Researcher: The target is a DUF559 domain-containing protein from Alphaproteobacteria, and the binder is a 125-residue nanobody.

Target sequence: MTHEGTVSRARILRRALTPPEARLWVHLRRRALGGLKFRRQHPAGVYVLDFYCAEAMLAVEVDGESHEGRGEHDARRTRWLAIQGIAVIRVSAEQVRVDLGEVLDFIADRARDRIRG

Starting nanobody: EVQLVESGGGVVQPGGSLRLSCAASGFTFSDYYMSWVRQAPGKGPEWVSSIGKKGSLTLYADSVKGRFTISRDNSKNTLYLQMNSLRPEDTALYYCARDRYVGNDPPLGNFRKHSSQGTLVTVSS

Backbone model:
């Protein structure tokens, strides 16, 4: 009785991916992008990173059109992550929709660059 | 030899606009991601924006998103930064840089390696 409802609630609580995030995740999961290991919804301090490659210390996030202009808060988050050694790539939902190949190439290139040095 | 020459800076009032240019030579421009990096007086370098090889992938620092637009013209080996709604905190020396993945140059550690002198943007009342 409660088991099926619990499973459904757990899936809802695990934030559902937006369509562009889901499209990106298909190519990041299971080491599909150059053997790089990405995790989704990775905790980092008080923040949650959309996609994170620990080997490269690289977060990738997809910005939606509704992202409000909290520039000071977002800048503080990026600075805090940088102090932890974590770089953040933010791509737009439109870029993922219209040129996923270049988005993936850029992510792979940045990750490899960070691993090398 | 690889060279990046910035231009288009100047003095503008808050709310104003400027368009920066970066002329590239000595390498196959279309093979490289390109970036803008700025350095305010007495501060460390700050990444501003990057653009993919074809010009369709664009990335922005949160502090400039919605106000700045990066673009490139691979036929002219030129990188651009359109800056709108300028604020006093945008005051800085602006440099263009090659992304180091395709080359050996680090992005922020050596961002001026191929740049001449940058271009100064002053936003003041």
């Amino acid at each position: 009785m409660t088991h099926e409802g619990t499973v459904s609630r757990a899936r809802i609580l695990r934030r559902a991916l937006t369509p562009p995030e889901a499209r990106l995740w298909v190519h990041l999961r299971r080491r599909a992008l150059g053997g790089l290991k990405f995790r989704r919804q990775h905790p980092a301090g008080v923040y949650v990173l959309d996609f994170y490659c620990a080997e490269a210390m690289l977060a990738v996030e997809v910005d939606g059109e509704s992202h409000e202009g909290r520039g000071e808060h977002d800048a503080r988050r990026t600075r805090w992550l940088a102090i932890q050694g974590i770089a953040v790539i933010r791509v737009s939902a439109e870029q993922v929709r219209v040129d996923l190949g270049e988005v993936l190439d850029f992510i792979a290139d940045r990750a490899r660059d960070r691993i090398r040095g | 030899e690889v060279q990046l020459v910035e231009s288009g800076g100047g003095v503008v009032q808050p709310g104003g606009s400027l368009r920066l240019s970066c002329a590239a030579s000595g390498f196959t421009f279309s093979d490289y991601y390109m970036s803008w990096v700025r350095q305010a007086p007495g501060k460390g370098p700050e990444w501003v924006s990057s653009i993919g090889k074809k010009g369709s992938l664009t990335l922005y620092a949160d502090s400039v998103k919605g106000r700045f637009t990066i673009s490139r013209d691979n036929s002219k080996n030129t990188l651009y930064l359109q800056m709108n709604s300028l604020r006093p905190e945008d005051t800085a020396l602006y440099y263009c840089a090659r992304d180091r993945y395709v080359g050996n140059d680090p992005p922020l550690g050596n961002f001026r390696k191929h740049s001449s002198q940058g271009t100064l943007v002053t936003v003041s009342s």

What is the site like?

Modeller: It combines a strand, target A87 to V91, with helices carrying aromatic F106, acidic E102, D109 and D113, and basic R110 and R114. Numbering runs sequentially along each chain, without an antibody scheme. All structures and outcomes here are predictions, untested by experiment.

Researcher: Is Y101H in the nanobody harmful or helpful?

Modeller: Neither, by prediction. H101 rests against target D113, but the starting design has no reliable pose to compare with. The start remains the best design so far.

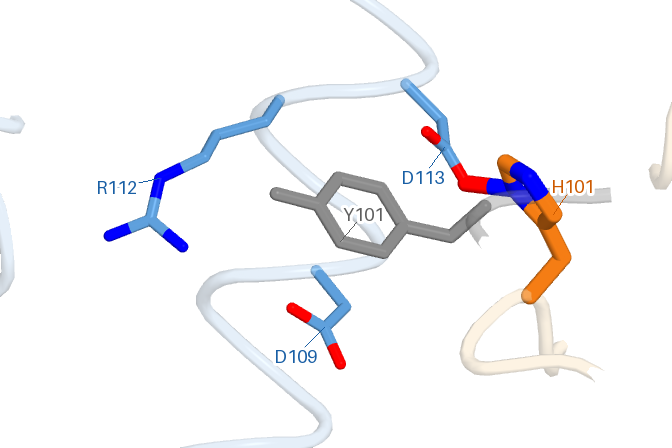
Y101H, with the old side chain gray, the new one orange, and target D109, R112 and D113 blue. Throughout, dashed lines are the polar contacts of just the one model drawn; the discussion ignores those that don't recur across predictions.

Researcher: Is binding diminished in the nanobody's D99Q variant?

Modeller: No, predicted binding is about the same, so D99 stays. Removing this negative charge leaves the binder's placement uncertain, with no contacts to interpret.

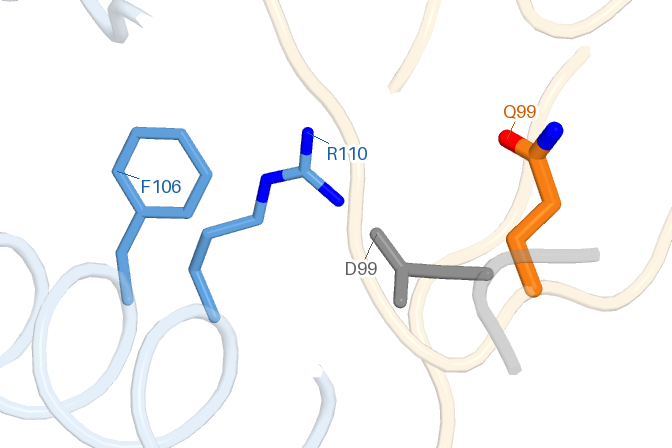
Binder D99Q with target F106 and R110.

Researcher: Is the Y33W variant a stronger binder?

Modeller: No, it is expected to bind about as well. The larger ring, in the first binding loop, lies against target F106 without evident benefit, and is not kept.

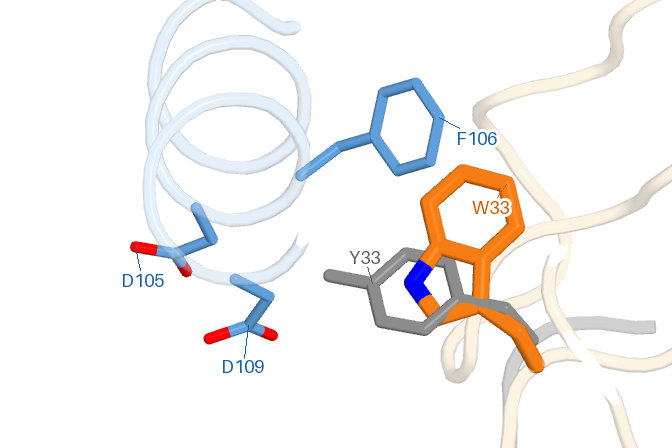
Y33W with target D105, F106 and D109.

Researcher: Is L57H worse at binding than the best design so far?

Modeller: Yes, it is modelled as worse. A hydrophobic side chain in the second binding loop becomes more polar, but neither version docks clearly enough to show why that matters.

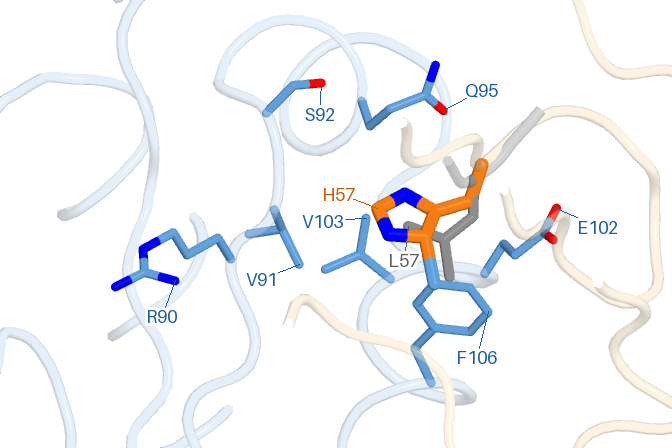
L57H with target residues including Q95, E102, V103 and F106.

Researcher: How would you classify K53R: enhancing, neutral or detrimental?

Modeller: Detrimental to predicted affinity. Arginine keeps this second-loop position positive with a broader tip. Without a dependable pose, the loss is unexplained.

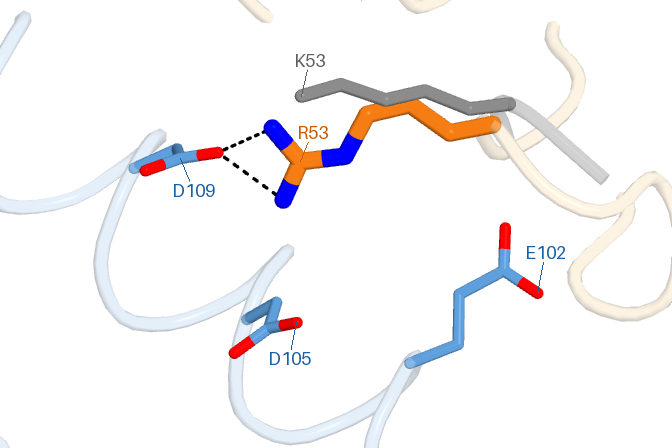
K53R with target E102, D105 and D109.

Researcher: Does G52H, next door, strengthen binding?

Modeller: No, computed binding gets weaker. A ring in place of glycine might crowd or constrain the loop, though both poses are too uncertain to tell.

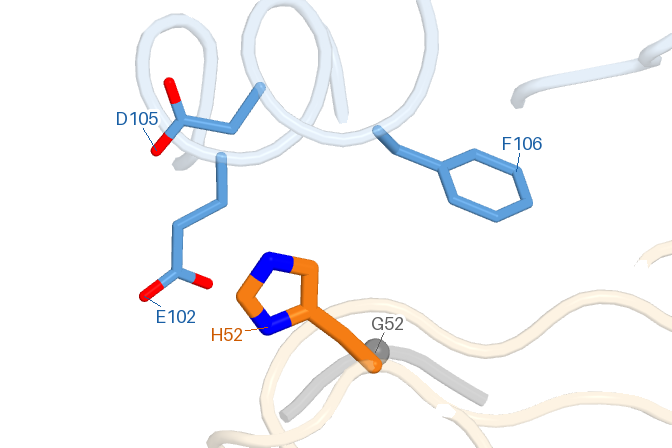
G52H with target E102, D105 and F106.

Researcher: Is R100G, in the third binding loop, harmful or helpful?

Modeller: Helpful, by a large predicted margin. With arginine the binder has no settled placement; with glycine it adopts one, in which G100 only grazes target R110. So little contact suggests that the gain comes from removing an obstructive side chain or freeing the backbone. This becomes the best design so far.

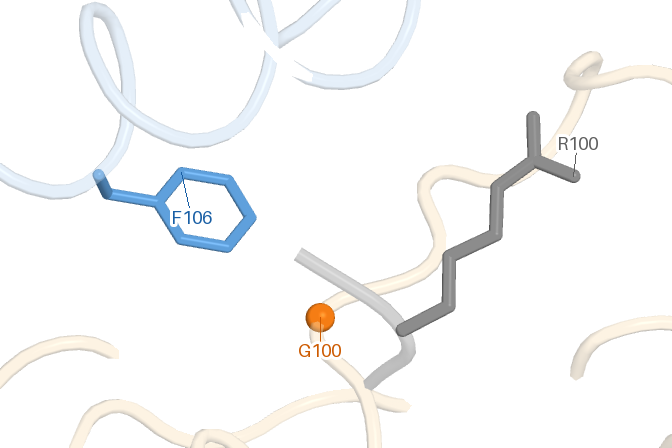
R100G with target F106, the old binder laid onto the new pose.

Researcher: With G100 carried forward, does T58P diminish binding?

Modeller: Yes, predicted binding is diminished. Binder T58, just past the second loop, hydrogen-bonds to target Q95 through both backbone and side chain; proline keeps only the backbone bond. Binder K53 and K54 also lose backbone bonds to target E102, and K54 its salt bridge with target D99. Proline's rigidity may distort the loop.

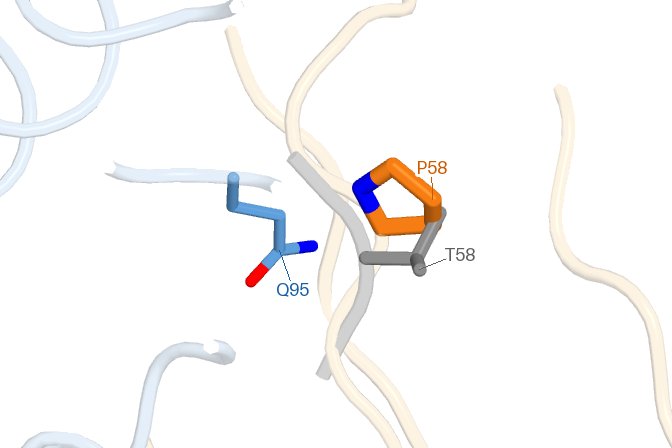
T58P with target Q95.

Researcher: Is the N104M variant a stronger binder?

Modeller: No, it is predicted to be weaker. N104, in the third loop, nestles against target T78 and A82, whereas methionine finds no lasting contact. The salt bridge from binder D105 to target R114 also disappears. A short polar amide seems to fit here better than a long hydrophobic chain.

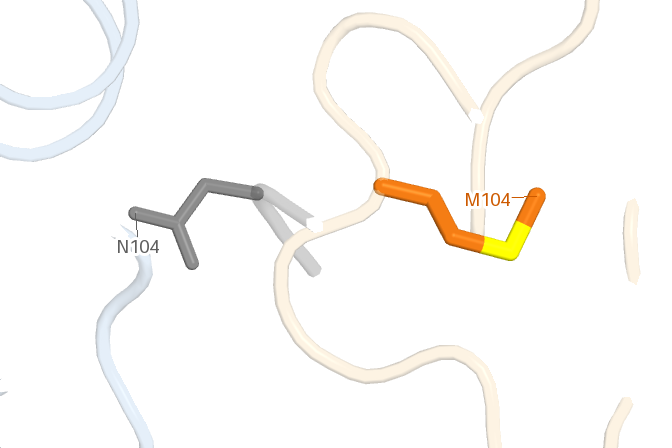
N104M, the old binder laid onto the new pose, with no target residue close enough to draw.

Researcher: Is Y33I worse at binding than the best design so far?

Modeller: No, it is modelled as better, and is kept. Tyrosine touches target F106 and D109 and hydrogen-bonds to the F106 backbone. Isoleucine keeps both packing contacts without that bond. Elsewhere, binder K53 loses its backbone bond to target E102, K54 its salt bridge with target D99, and T58 its side-chain bond to target Q95. A compact hydrophobic group may sit more comfortably against F106, but the contacts alone don't explain the gain.

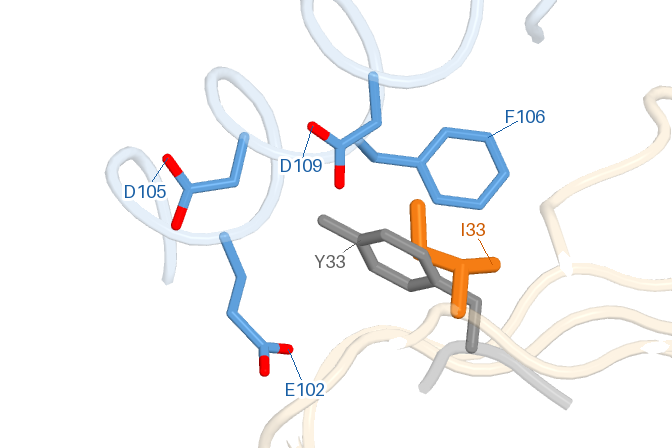
Y33I with target E102, D105, F106 and D109.

Researcher: On top of I33 and G100, is binder D99E enhancing, neutral or detrimental?

Modeller: Enhancing, the predictions say, so it is carried forward. Aspartate, at the base of the third loop, sits near the like-charged target D113. Glutamate does too, but adds a salt bridge with target R110, probably because it reaches one carbon farther. That apparently outweighs binder V102 losing its contact with R110.

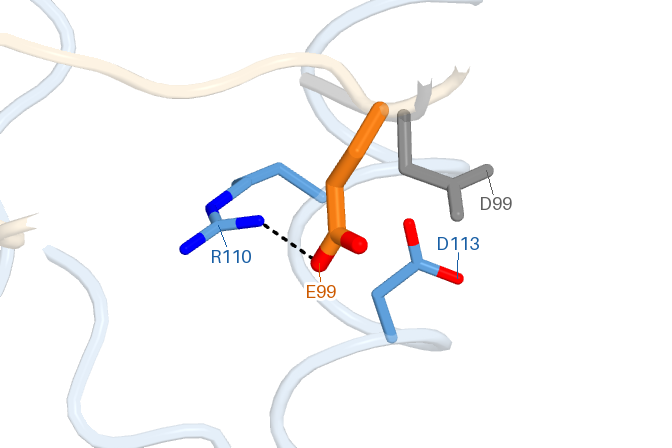
Binder D99E with target R110 and D113.

Researcher: Does G100E strengthen binding?

Modeller: No, predicted binding gets far weaker. In the best design so far, G100 makes a backbone hydrogen bond to target R110. Glutamate retains it, so that contact doesn't explain the drop. Added bulk, lost flexibility or another negative charge near target D109 and D113 could be responsible.

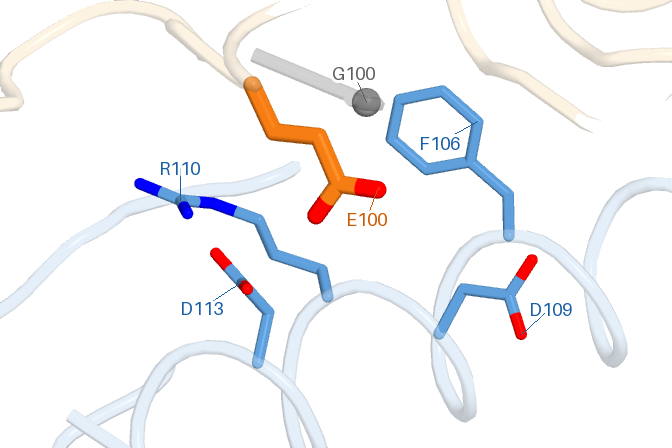
G100E with target F106, D109, R110 and D113.

Researcher: Is L57H harmful or helpful in the present background?

Modeller: Very harmful, by prediction. L57 lies against target Q95, E102, V103 and F106, with a backbone hydrogen bond to E102. With histidine, the binder can no longer be placed reliably. Histidine fares worse in both backgrounds, suggesting that the patch around target V103 and F106 prefers an aliphatic partner.

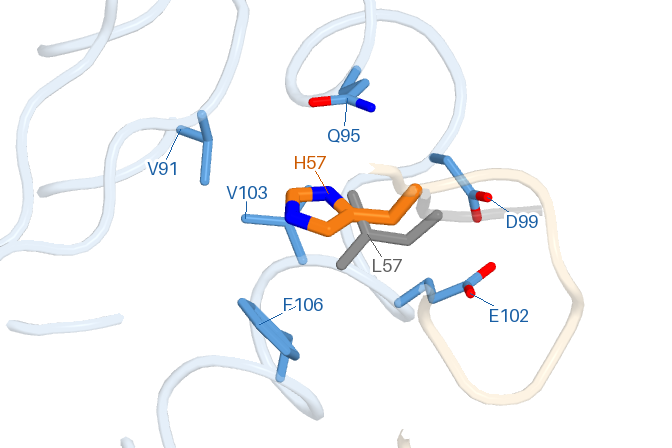
L57H with target V91, Q95, D99, E102, V103 and F106.

Researcher: Is binding diminished in the nanobody's D105N variant?

Modeller: Yes, computed binding is diminished. This third-loop aspartate touches target A87 and forms salt bridges with R110 and R114. Asparagine only brushes those residues and target A82 and I86. Since the two side chains are similar in size, charge probably matters. A new contact between binder L59 and target V91 doesn't make up the loss.

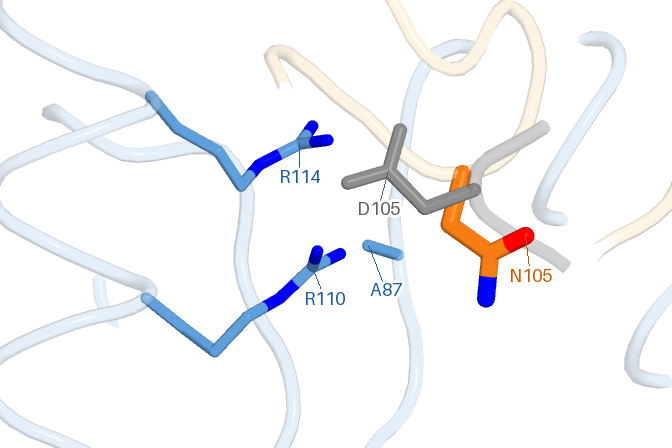
Binder D105N with target A87, R110 and R114.

Researcher: Is the G100K variant a stronger binder?

Modeller: No, it is expected to be weaker. Glycine's backbone bond to target R110 goes, and lysine scarcely reaches target D113. Binder E99 is no longer close to D113's like charge, but binder V102 loses its contact with target F106. Arginine, glutamate and lysine all trail glycine, which points to size or backbone freedom more than charge alone.

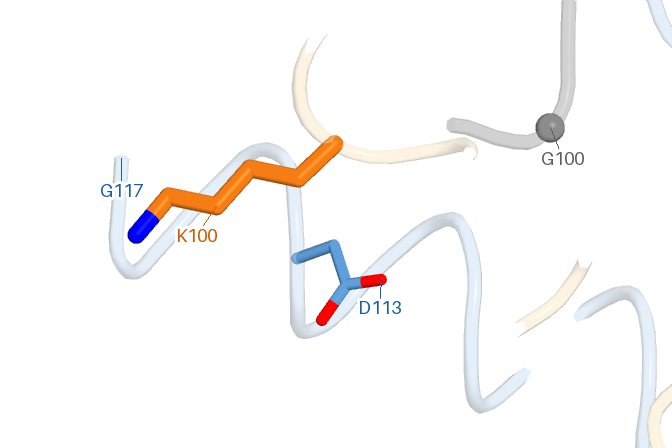
G100K with target D113 and G117, the old binder laid onto the new pose.

Researcher: Which design is best overall?

Modeller: The one combining Y33I, D99E and R100G. It is predicted to bind far better than the start, with moderate confidence in its interface.

Its sequence: EVQLVESGGGVVQPGGSLRLSCAASGFTFSDYIMSWVRQAPGKGPEWVSSIGKKGSLTLYADSVKGRFTISRDNSKNTLYLQMNSLRPEDTALYYCAREGYVGNDPPLGNFRKHSSQGTLVTVSS

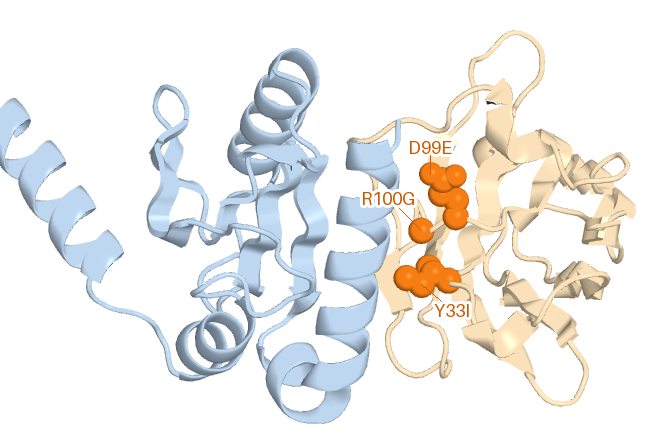
The final complex, target pale blue and binder pale orange, with side chains that differ from the start as orange spheres.

Researcher: What does this target want from a binder?

Modeller: The predictions favor a largely hydrophobic cluster around target F106, with aliphatic I33 and L57 joined by binder S50, L59 and V102. They favor acids at binder 99 and 105: glutamate reaching target R110, and aspartate pairing with R110 and R114. Glycine is preferred at 100, and asparagine at 104, where it hydrogen-bonds to the backbone of target I86 and V88.

The second loop supplies further modelled contacts: binder K53 pairs with target D109, the backbone from K54 to L57 bonds to target E102, and that of T58 to target Q95.

The predictions argue against long side chains of either charge at binder 100, histidine at 57, proline at 58, methionine at 104 and losing the charge at 105. Histidine at 52 and arginine at 53 are also disfavored, though that evidence comes only from uncertainly placed designs.